# Antibody Fv designs against a bacterial DUF1330 domain-containing protein

Target, the DUF1330 domain-containing protein: MSKAYWVVRVSVKDEQGYPEYLAAAGAAFKQFGAKFIVRGGKFDLMEGSARERNVVVEFKDRTTAFACYESPEYRAAKAIRQKYADADLIIIDGAAD

Starting Fv, numbered sequentially along each chain: VH: QVQLVQSGAEVKKPGSSVKVSCKASGGDDFLYALSWVRQAPGQGLEWMGWINTEDGKFNYAQKFQGRVIITADESSNTAYMELNSLKSEDTAVYYCAKRVWVLILPPGPLTITLKEIWGQGTMVTVSS VL: DIVLTQTPLSLPVSLGDQASISCRSSQSLLDSNGIIRLHWYLQKPGQSPKLLIYKVSNRQSGVPDRFSGSGSGTDFTLKISRVEAEDLGVYFCSQQTQSSTRTFGAGTKLELK

A model of the two together, with the target as the first chain:
């Protein structure tokens, strides 16, 4: 079974409110064994367009990645995120090993 | 449990620079929203600037533009404040402060609250 | 910059009194999300400031319920219903913008008569 990932691109509209989302989402991520692979690091725009904050979260498999997103804990965190940020979020399979 | 520990007191001459460190320990996720605040003897609090330790985005108080450099080293959980071209009126205690979002777990409703942690302060004395 | 004006600068009390400290902002602190980031701190001699109240009226965990905050727009108040010896010190209000700029009031010294 390949790992699965959340790939999230974020524009933070409220720098003081966004950390509340991060704390709430952290609870959900811990519950589902999520691991940050990329966590808002500096980046260079080489082609096309990008949002200002980029995140990659690793899960053990696709079922777990979806379960985290659909969990009551993450749904509560998402409501906070949507108040303070705009985001593009996909769940994608890792490359086969 | 989260603590901010600052470097020791310093005595500096006018025109020189100082770099104060602030090391975070004892918790998860200190990567967001660290501020530096100073207090001259017998005076009030003066905000100097803020950094997002994840991406290095920062904002400085206008008074310190061009003299202050705030940086962070995520790998060591340490933030730094460097103040250049020191003057006698820069004599102050320098504090770092960081927001910590605390999750309140059952038996009550899951809630998130803000806690703000301050370092112990670093006395910087600027004298001839 | 947003200026915060605290009154009074010195507030002599007897233990058990009610105390009230005012903070006035040079402009409205209501942001585009309907949030007011007005905070209150207590600093005791030789100590770092400690957060008491955040976002106008929310007590930080461990702060006694005798402390309350209120206000809107430009006018804010911190009240202590029954002053205890541990409450003595200097109180600061502070504001923070969405872009993280922060300013402080000059402080109010709560002291025994």
């Amino acid at each position: 079974m390949s790992k699965a990932y959340w790939v999230v691109r974020v524009s933070v509209k409220d720098e003081q409110g966004y950390p509340e989302y991060l704390a709430a989402a952290g609870a959900a991520f811990k519950q589902f064994g999520a691991k940050f692979i990329v966590r808002g690091g500096k980046f260079d725009l080489m082609e096309g367009s990008a949002r200002e904050r980029n995140v990659v979260v690793e899960f053990k498999d696709r079922t777990t990645a979806f379960a985290c997103y659909e969990s009551p804990e993450y749904r509560a965190a998402k409501a906070i995120r949507q108040k303070y940020a705009d985001a593009d979020l996909i769940i994608i399979d890792g490359a086969a090993d | 449990q989260v603590q901010l520990v600052q470097s020791g007191a310093e005595v500096k001459k006018p025109g020189s620079s100082v770099k104060v460190s602030c090391k975070a320990s004892g918790g998860d996720d200190f990567l967001y929203a660290l501020s530096w605040v100073r207090q001259a003897p017998g005076q009030g609090l003066e905000w100097m600037g803020w950094i997002n330790t994840e991406d290095g985005k920062f904002n400085y108080a206008q008074k310190f533009q061009g003299r202050v450099i705030i940086t962070a080293d995520e790998s060591s959980n340490t933030a730094y404040m460097e103040l250049n071209s020191l003057k006698s009126e820069d004599t102050a205690v320098y504090y770092c402060a960081k927001r910590v979002w605390v999750l309140i777990l059952p038996p009550g409703p899951l809630t998130i609250t803000l806690k703000e942690i301050w370092g112990q302060g670093t006395m910087v004395t600027v004298s001839s | 910059d947003i200026v915060l004006t605290q009154t009074p600068l010195s507030l002599p009390v007897s233990l058990g009194d009610q105390a009230s400290i005012s903070c006035r902002s040079s402009q409205s602190l209501l942001d585009s999300n309907g949030i007011i980031r007005l905070h209150w701190y207590l600093q005791k001699p030789g100590q770092s400031p400690k957060l008491l109240i955040y976002k106008v009226s929310n007590r930080q965990s461990g702060v006694p319920d005798r402390f309350s905050g209120s206000g809107s727009g430009t006018d804010f108040t911190l009240k202590i219903s029954r002053v205890e010896a541990e409450d003595l010190g200097v109180y600061f209000c502070s504001q923070q913008t969405q872009s993280s700029t922060r300013t402080f009031g000059a402080g109010t010294k709560l002291e025994l008569k």

All structures and binding outcomes here come from prediction, not from measurement.

## The first loops of both chains

With Y to N at heavy position 32 and N to D at light position 33, is predicted binding tightened or loosened?

Result: Greatly loosened, by the look of it. Heavy Y32 hydrogen-bonds to target E15 and rests against P19 and L22, while light N33 hydrogen-bonds to target D14 and touches Y84. The mutant cannot be placed reliably. Losing the ring or setting an acid beside D14 could each be responsible.

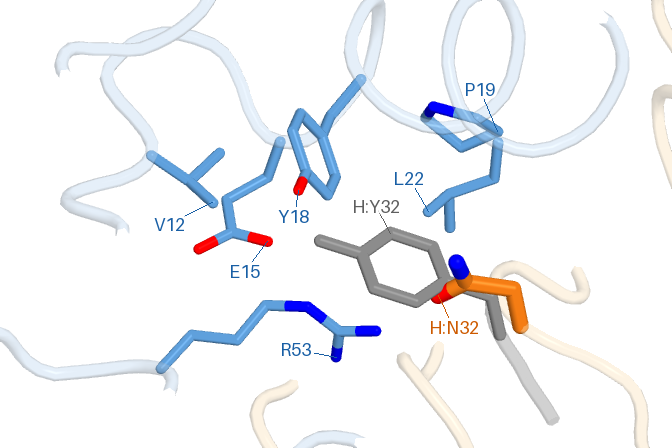
Y to N at heavy position 32, near target E15, P19 and L22, with the old side chain gray, the new one orange and target residues blue. These views use one predicted model apiece and draw its polar contacts as dashes; the text counts only contacts that most of the models share.

Do N to K at light position 33 and T to N at light position 97 weaken or strengthen the modelled association?

Result: They weaken it. Light N33 is the hydrogen-bond partner of target D14, whereas light T97 only grazes target Q16. Again no dependable pose emerges. Lysine might seem a match for D14, but the target's K83 is also nearby and could repel it.

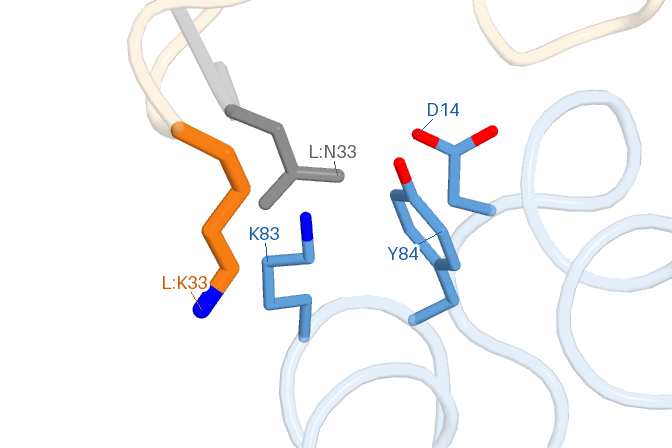
N to K at light position 33, with target D14, K83 and Y84.

What is the predicted verdict on G to R at heavy position 56 with I to V at light position 35: tighter, looser or the same?

Result: Tighter. The smaller light V35 keeps isoleucine's contact with target Y84, and heavy position 56 has no lasting contact before or after. Nearby, heavy E54 gains a backbone hydrogen bond to target R53, so replacing the flexible glycine may help settle CDR-H2. Both edits are carried forward.

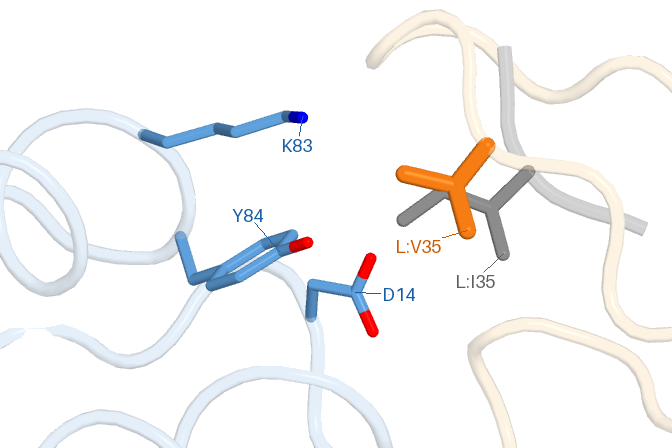
I to V at light position 35, with target D14, K83 and Y84.

## The helical face and target D14

How do I to V at heavy position 112 and N to L at light position 33 affect the modelled bound state?

Result: It is stabilised. Heavy I112 touches target A24, while valine lies against E20, A23 and A24, perhaps fitting closer to this alanine-rich helix. Light L33 leans on target D14, giving up asparagine's hydrogen bond and its contacts with K83 and Y84.

Elsewhere, light S99 meets target Q16, but the new heavy E54 backbone bond and a bond from light Q96 to target Q16 disappear. Both edits stay. Light position 33 apparently needs no hydrogen bond, and the earlier trouble may lie in charge or in the accompanying edits.

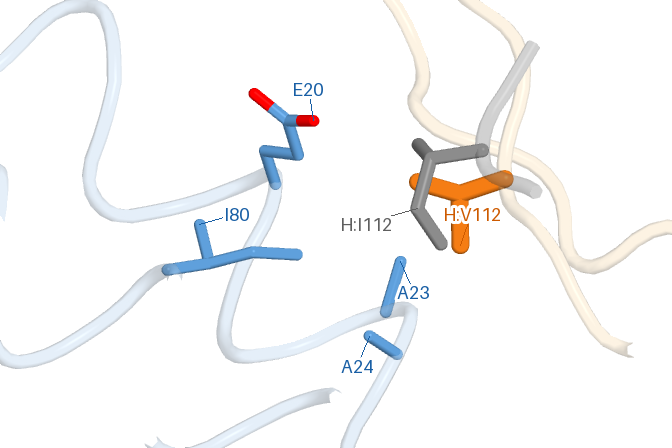
I to V at heavy position 112, with target E20, A23 and A24.

Does expected binding tighten or loosen with L to D at heavy position 110 and R to I at light position 37?

Result: It appears to loosen sharply. Heavy L110 lies against target A27 and E73, and light R37 forms a salt bridge with target D14 while touching Q16. The mutant has no trustworthy pose. Aspartate near E73 invites repulsion and isoleucine cannot pair with D14, so either edit could be costly.

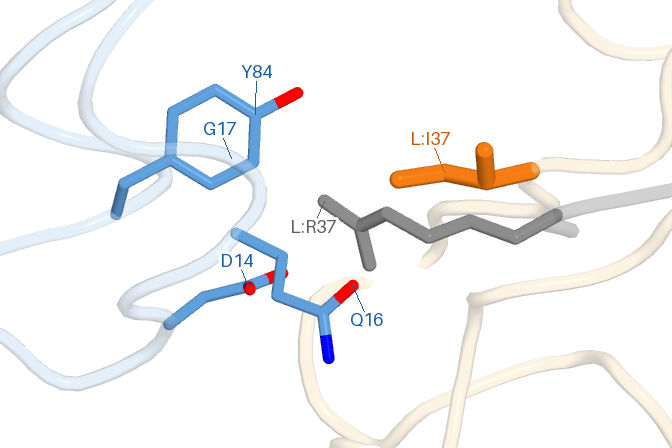
R to I at light position 37, with target D14 and Q16.

## CDR-H2 and its neighbours across the interface

Is the predicted association weakened or strengthened by D to L at heavy position 55 and T to E at heavy position 113?

Result: Strengthened. Heavy D55 has no stable partner, but leucine nestles against target E15, Y18 and R53. Position 113 stays out of contact. Heavy W50 now meets target E15, and heavy E54 meets L22 and R39, although heavy N52 loses a hydrogen bond to E15 and heavy V112 leaves A23 and A24.

Covering a partly nonpolar patch while removing an acid near E15 is a plausible explanation. Both edits join the best design so far.

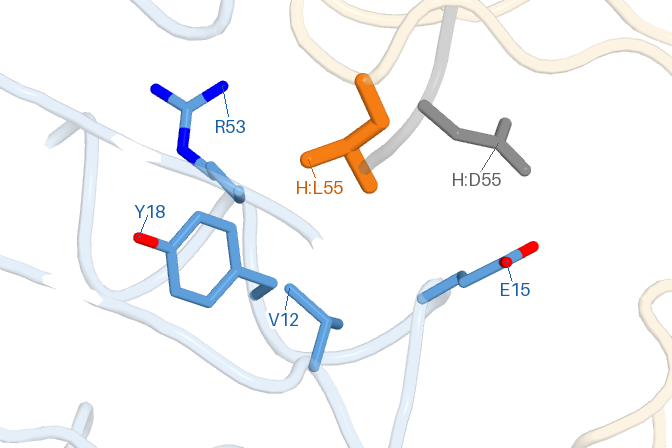
D to L at heavy position 55, with the old binder laid onto the new pose and target V12, E15, Y18 and R53 drawn.

Tighter, looser or the same: what is predicted for L to F at heavy position 103 with S to M at light position 100?

Result: Looser. Phenylalanine extends leucine's contact with target A24 to A23 and I80. However, light M100 merely brushes target E15 and Q16, where serine hydrogen-bonds to Q16, and heavy W50 loses E15. The lost polar bond may outweigh the extra surface, or the ring may be too bulky.

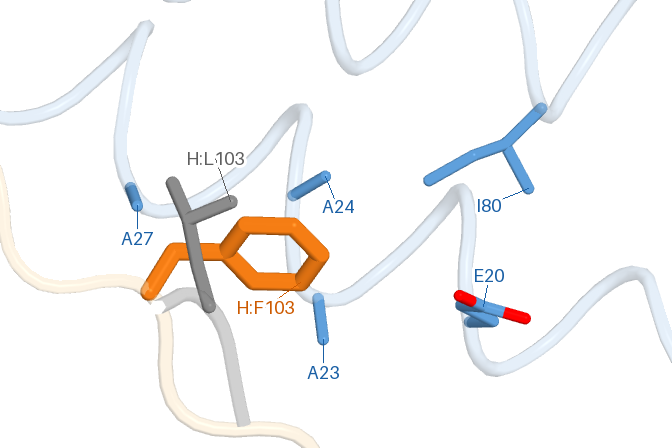
L to F at heavy position 103, with target A23, A24 and I80.

How would you characterise the computed impact of N to F at heavy position 52 and R to L at heavy position 56?

Result: The bound state is essentially unaltered. Heavy N52 only skims target E15 and P19, whereas phenylalanine sits against P19 and L22. Heavy L56 trades arginine's hydrogen bond to the target G40 backbone for contact with G41 and K42. Heavy L55 gains target V12 and heavy W50 loses E15. Gains and losses seem to cancel, and neither edit is kept.

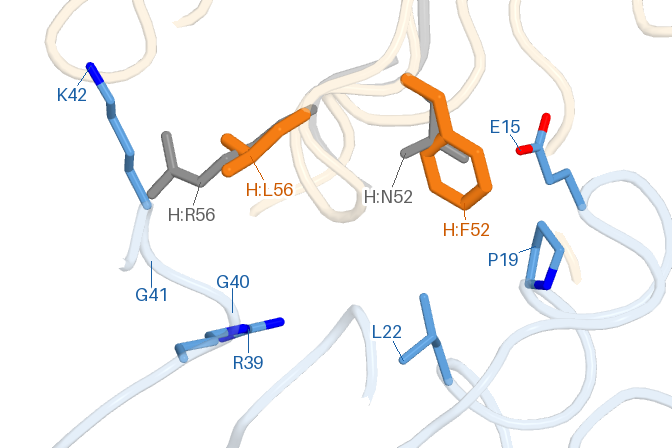
R to L at heavy position 56 and N to F at heavy position 52, with target P19, L22, G40, G41 and K42.

## Around target Q16 and E15

With A to Q at heavy position 33 and Q to V at light position 96, is modelled binding tightened or loosened?

Result: Tightened, it seems. Heavy Q33 reaches target P19, where alanine makes no steady contact. Light V96 still touches target Q16 but cannot hydrogen-bond to it as glutamine does in the current model. Heavy R99 now supplies such a bond, which may compensate. Heavy L55 gains target V12 and heavy V112 regains A24, while heavy L110 loses P72. Both edits are carried forward.

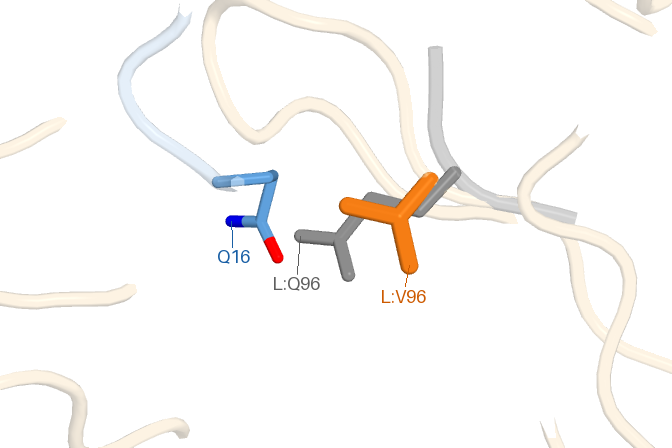
Q to V at light position 96, with target Q16.

Do V to I at light position 96 and S to A at light position 99 weaken or strengthen the expected association?

Result: They do neither. Isoleucine meets target Q16 as valine does, and alanine, like serine, hardly reaches target E15. The extra methyl group and missing hydroxyl appear to matter little. The best design so far stands.

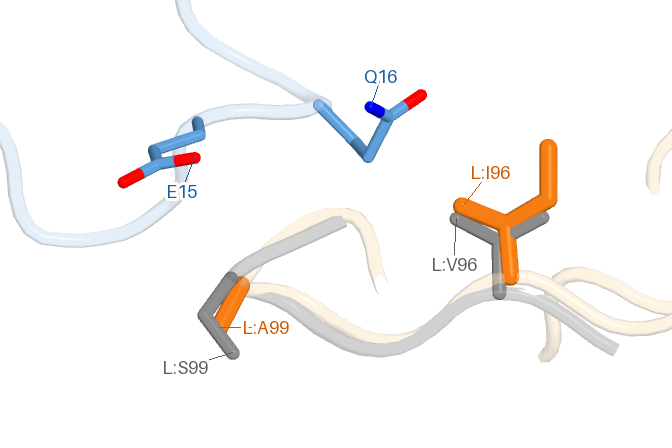
V to I at light position 96 and S to A at light position 99, with target E15 and Q16.

What is the predicted verdict on F to Y at heavy position 30 with L to E at heavy position 55?

Result: Much looser. Either ring at heavy position 30 only grazes target R39. Heavy L55, though, covers target V12, E15 and Y18, and glutamate replaces that with a negative charge close to E15. Heavy N52 gains a hydrogen bond to E15, but heavy E54 loses contact with target L22 and R53, including its backbone bond. Repulsion is the likely cause, consistent with the earlier gain when aspartate leaves this position.

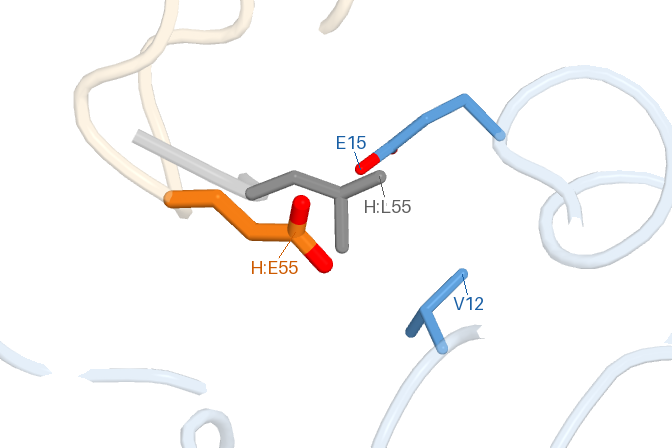
L to E at heavy position 55, with the old binder laid onto the new pose and target V12 and E15 drawn.

## CDR-H3 and the rim of the interface

What happens to the modelled bound state with L to D at heavy position 31, Y to D at heavy position 32 and L to A at heavy position 103?

Result: It is stabilised. Heavy D31 just brushes target P19, where leucine has no regular contact. Heavy Y32 has by now lost its starting contacts, and aspartate adds none. Heavy A103 draws back from target A24, which heavy L110 takes up, while heavy L55 loses V12 and E15.

A small residue at 103 may make room for L110, but the contacts do not clearly explain the gain. All three edits are kept.

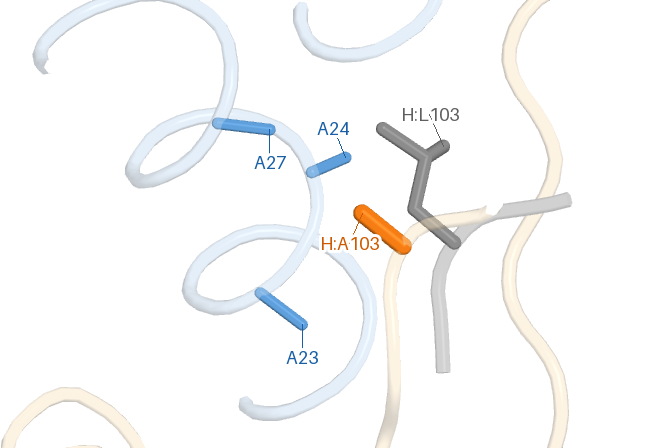
L to A at heavy position 103, with target A23, A24 and A27.

Is predicted binding tightened or loosened by W to F at heavy position 101 and E to I at heavy position 116?

Result: Loosened, by the look of it. Both rings at 101 rest on target P19 and E20, and neither residue at 116 engages the target. Heavy L55 regains target E15 and heavy R99 bonds to the Q16 backbone, but heavy W50, L110 and V112 lose E15, E73 and A24 respectively. The smaller ring, or the loss of the acid, may shift how CDR-H3 sits.

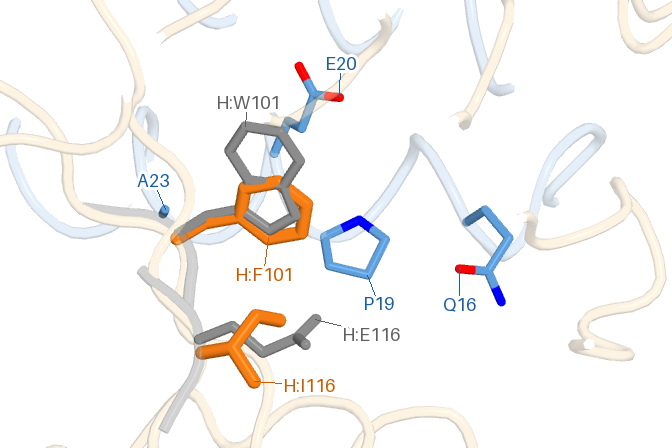
W to F at heavy position 101 and E to I at heavy position 116, with target Q16, P19, E20 and A23.

Do F to I at heavy position 58 and D to N at light position 31 weaken or strengthen the computed association?

Result: Neither, to any real extent. Heavy position 58 stays clear of the target. Light N31 turns a like-charge approach to target D14 into a hydrogen bond, but light Q98 switches its own bond from D14 to the target K13 backbone. Heavy L55 also regains target E15. D14 may simply be exchanging partners, and the edits are not kept.

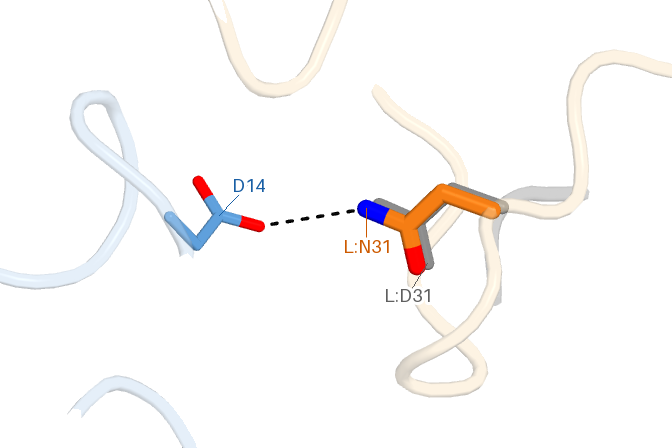
D to N at light position 31, with target D14.

Is binding predicted to be tighter, looser or the same with F to I at heavy position 58 and I to V at heavy position 104?

Result: About the same. Neither position holds a contact with the target before or after, which probably explains why these nonpolar swaps matter little. The best design so far is unchanged.

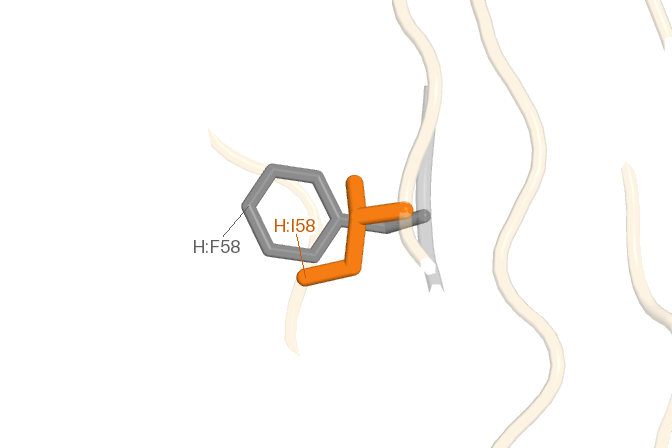
F to I at heavy position 58, with no target residue close enough to draw.

## The whole interface

The overall best is the mutant that introduces heavy D31, D32 and A103 on top of the earlier retained edits. It is predicted to bind far better than the start, with a confidently modelled interface.

Final design: VH: QVQLVQSGAEVKKPGSSVKVSCKASGGDDFDDQLSWVRQAPGQGLEWMGWINTELRKFNYAQKFQGRVIITADESSNTAYMELNSLKSEDTAVYYCAKRVWVAILPPGPLTVELKEIWGQGTMVTVSS VL: DIVLTQTPLSLPVSLGDQASISCRSSQSLLDSLGVIRLHWYLQKPGQSPKLLIYKVSNRQSGVPDRFSGSGSGTDFTLKISRVEAEDLGVYFCSQVTQSSTRTFGAGTKLELK

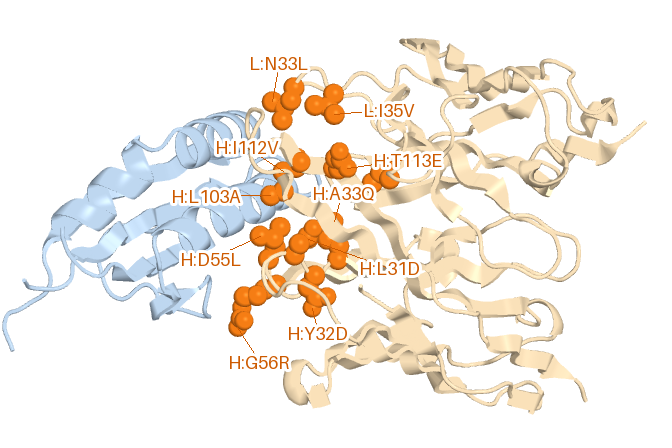
The final complex, with the target pale blue, the binder pale orange and side chains that differ from the start as orange spheres.

What does this target want from a binder?

The predictions favor opposite charges at its exposed charged residues. Light R37 pairs with target D14, heavy K57 with E15, light K55 with E20, and heavy E54 with R39 and R53. Hydrogen-bonding side chains complete this network: heavy Q33, heavy R99 and light S100 at target Q16, and light Q98 at D14.

They also favor nonpolar cover of suitable size. Heavy W101 lies over target P19 and E20, heavy L110 and V112 meet A24, heavy L55 meets Y18, and heavy F30 meets G26 and F36. Light L33 and V35 cover target Y84, and light V96 flanks Q16.

Because the edits come in groups, the warnings are inferences. The predictions argue against acids at heavy 55 or 110, either charge at light 33, a bulky ring at heavy 103, and giving up heavy W101, light R37 or light S100. Added contact alone does not reliably improve predicted binding.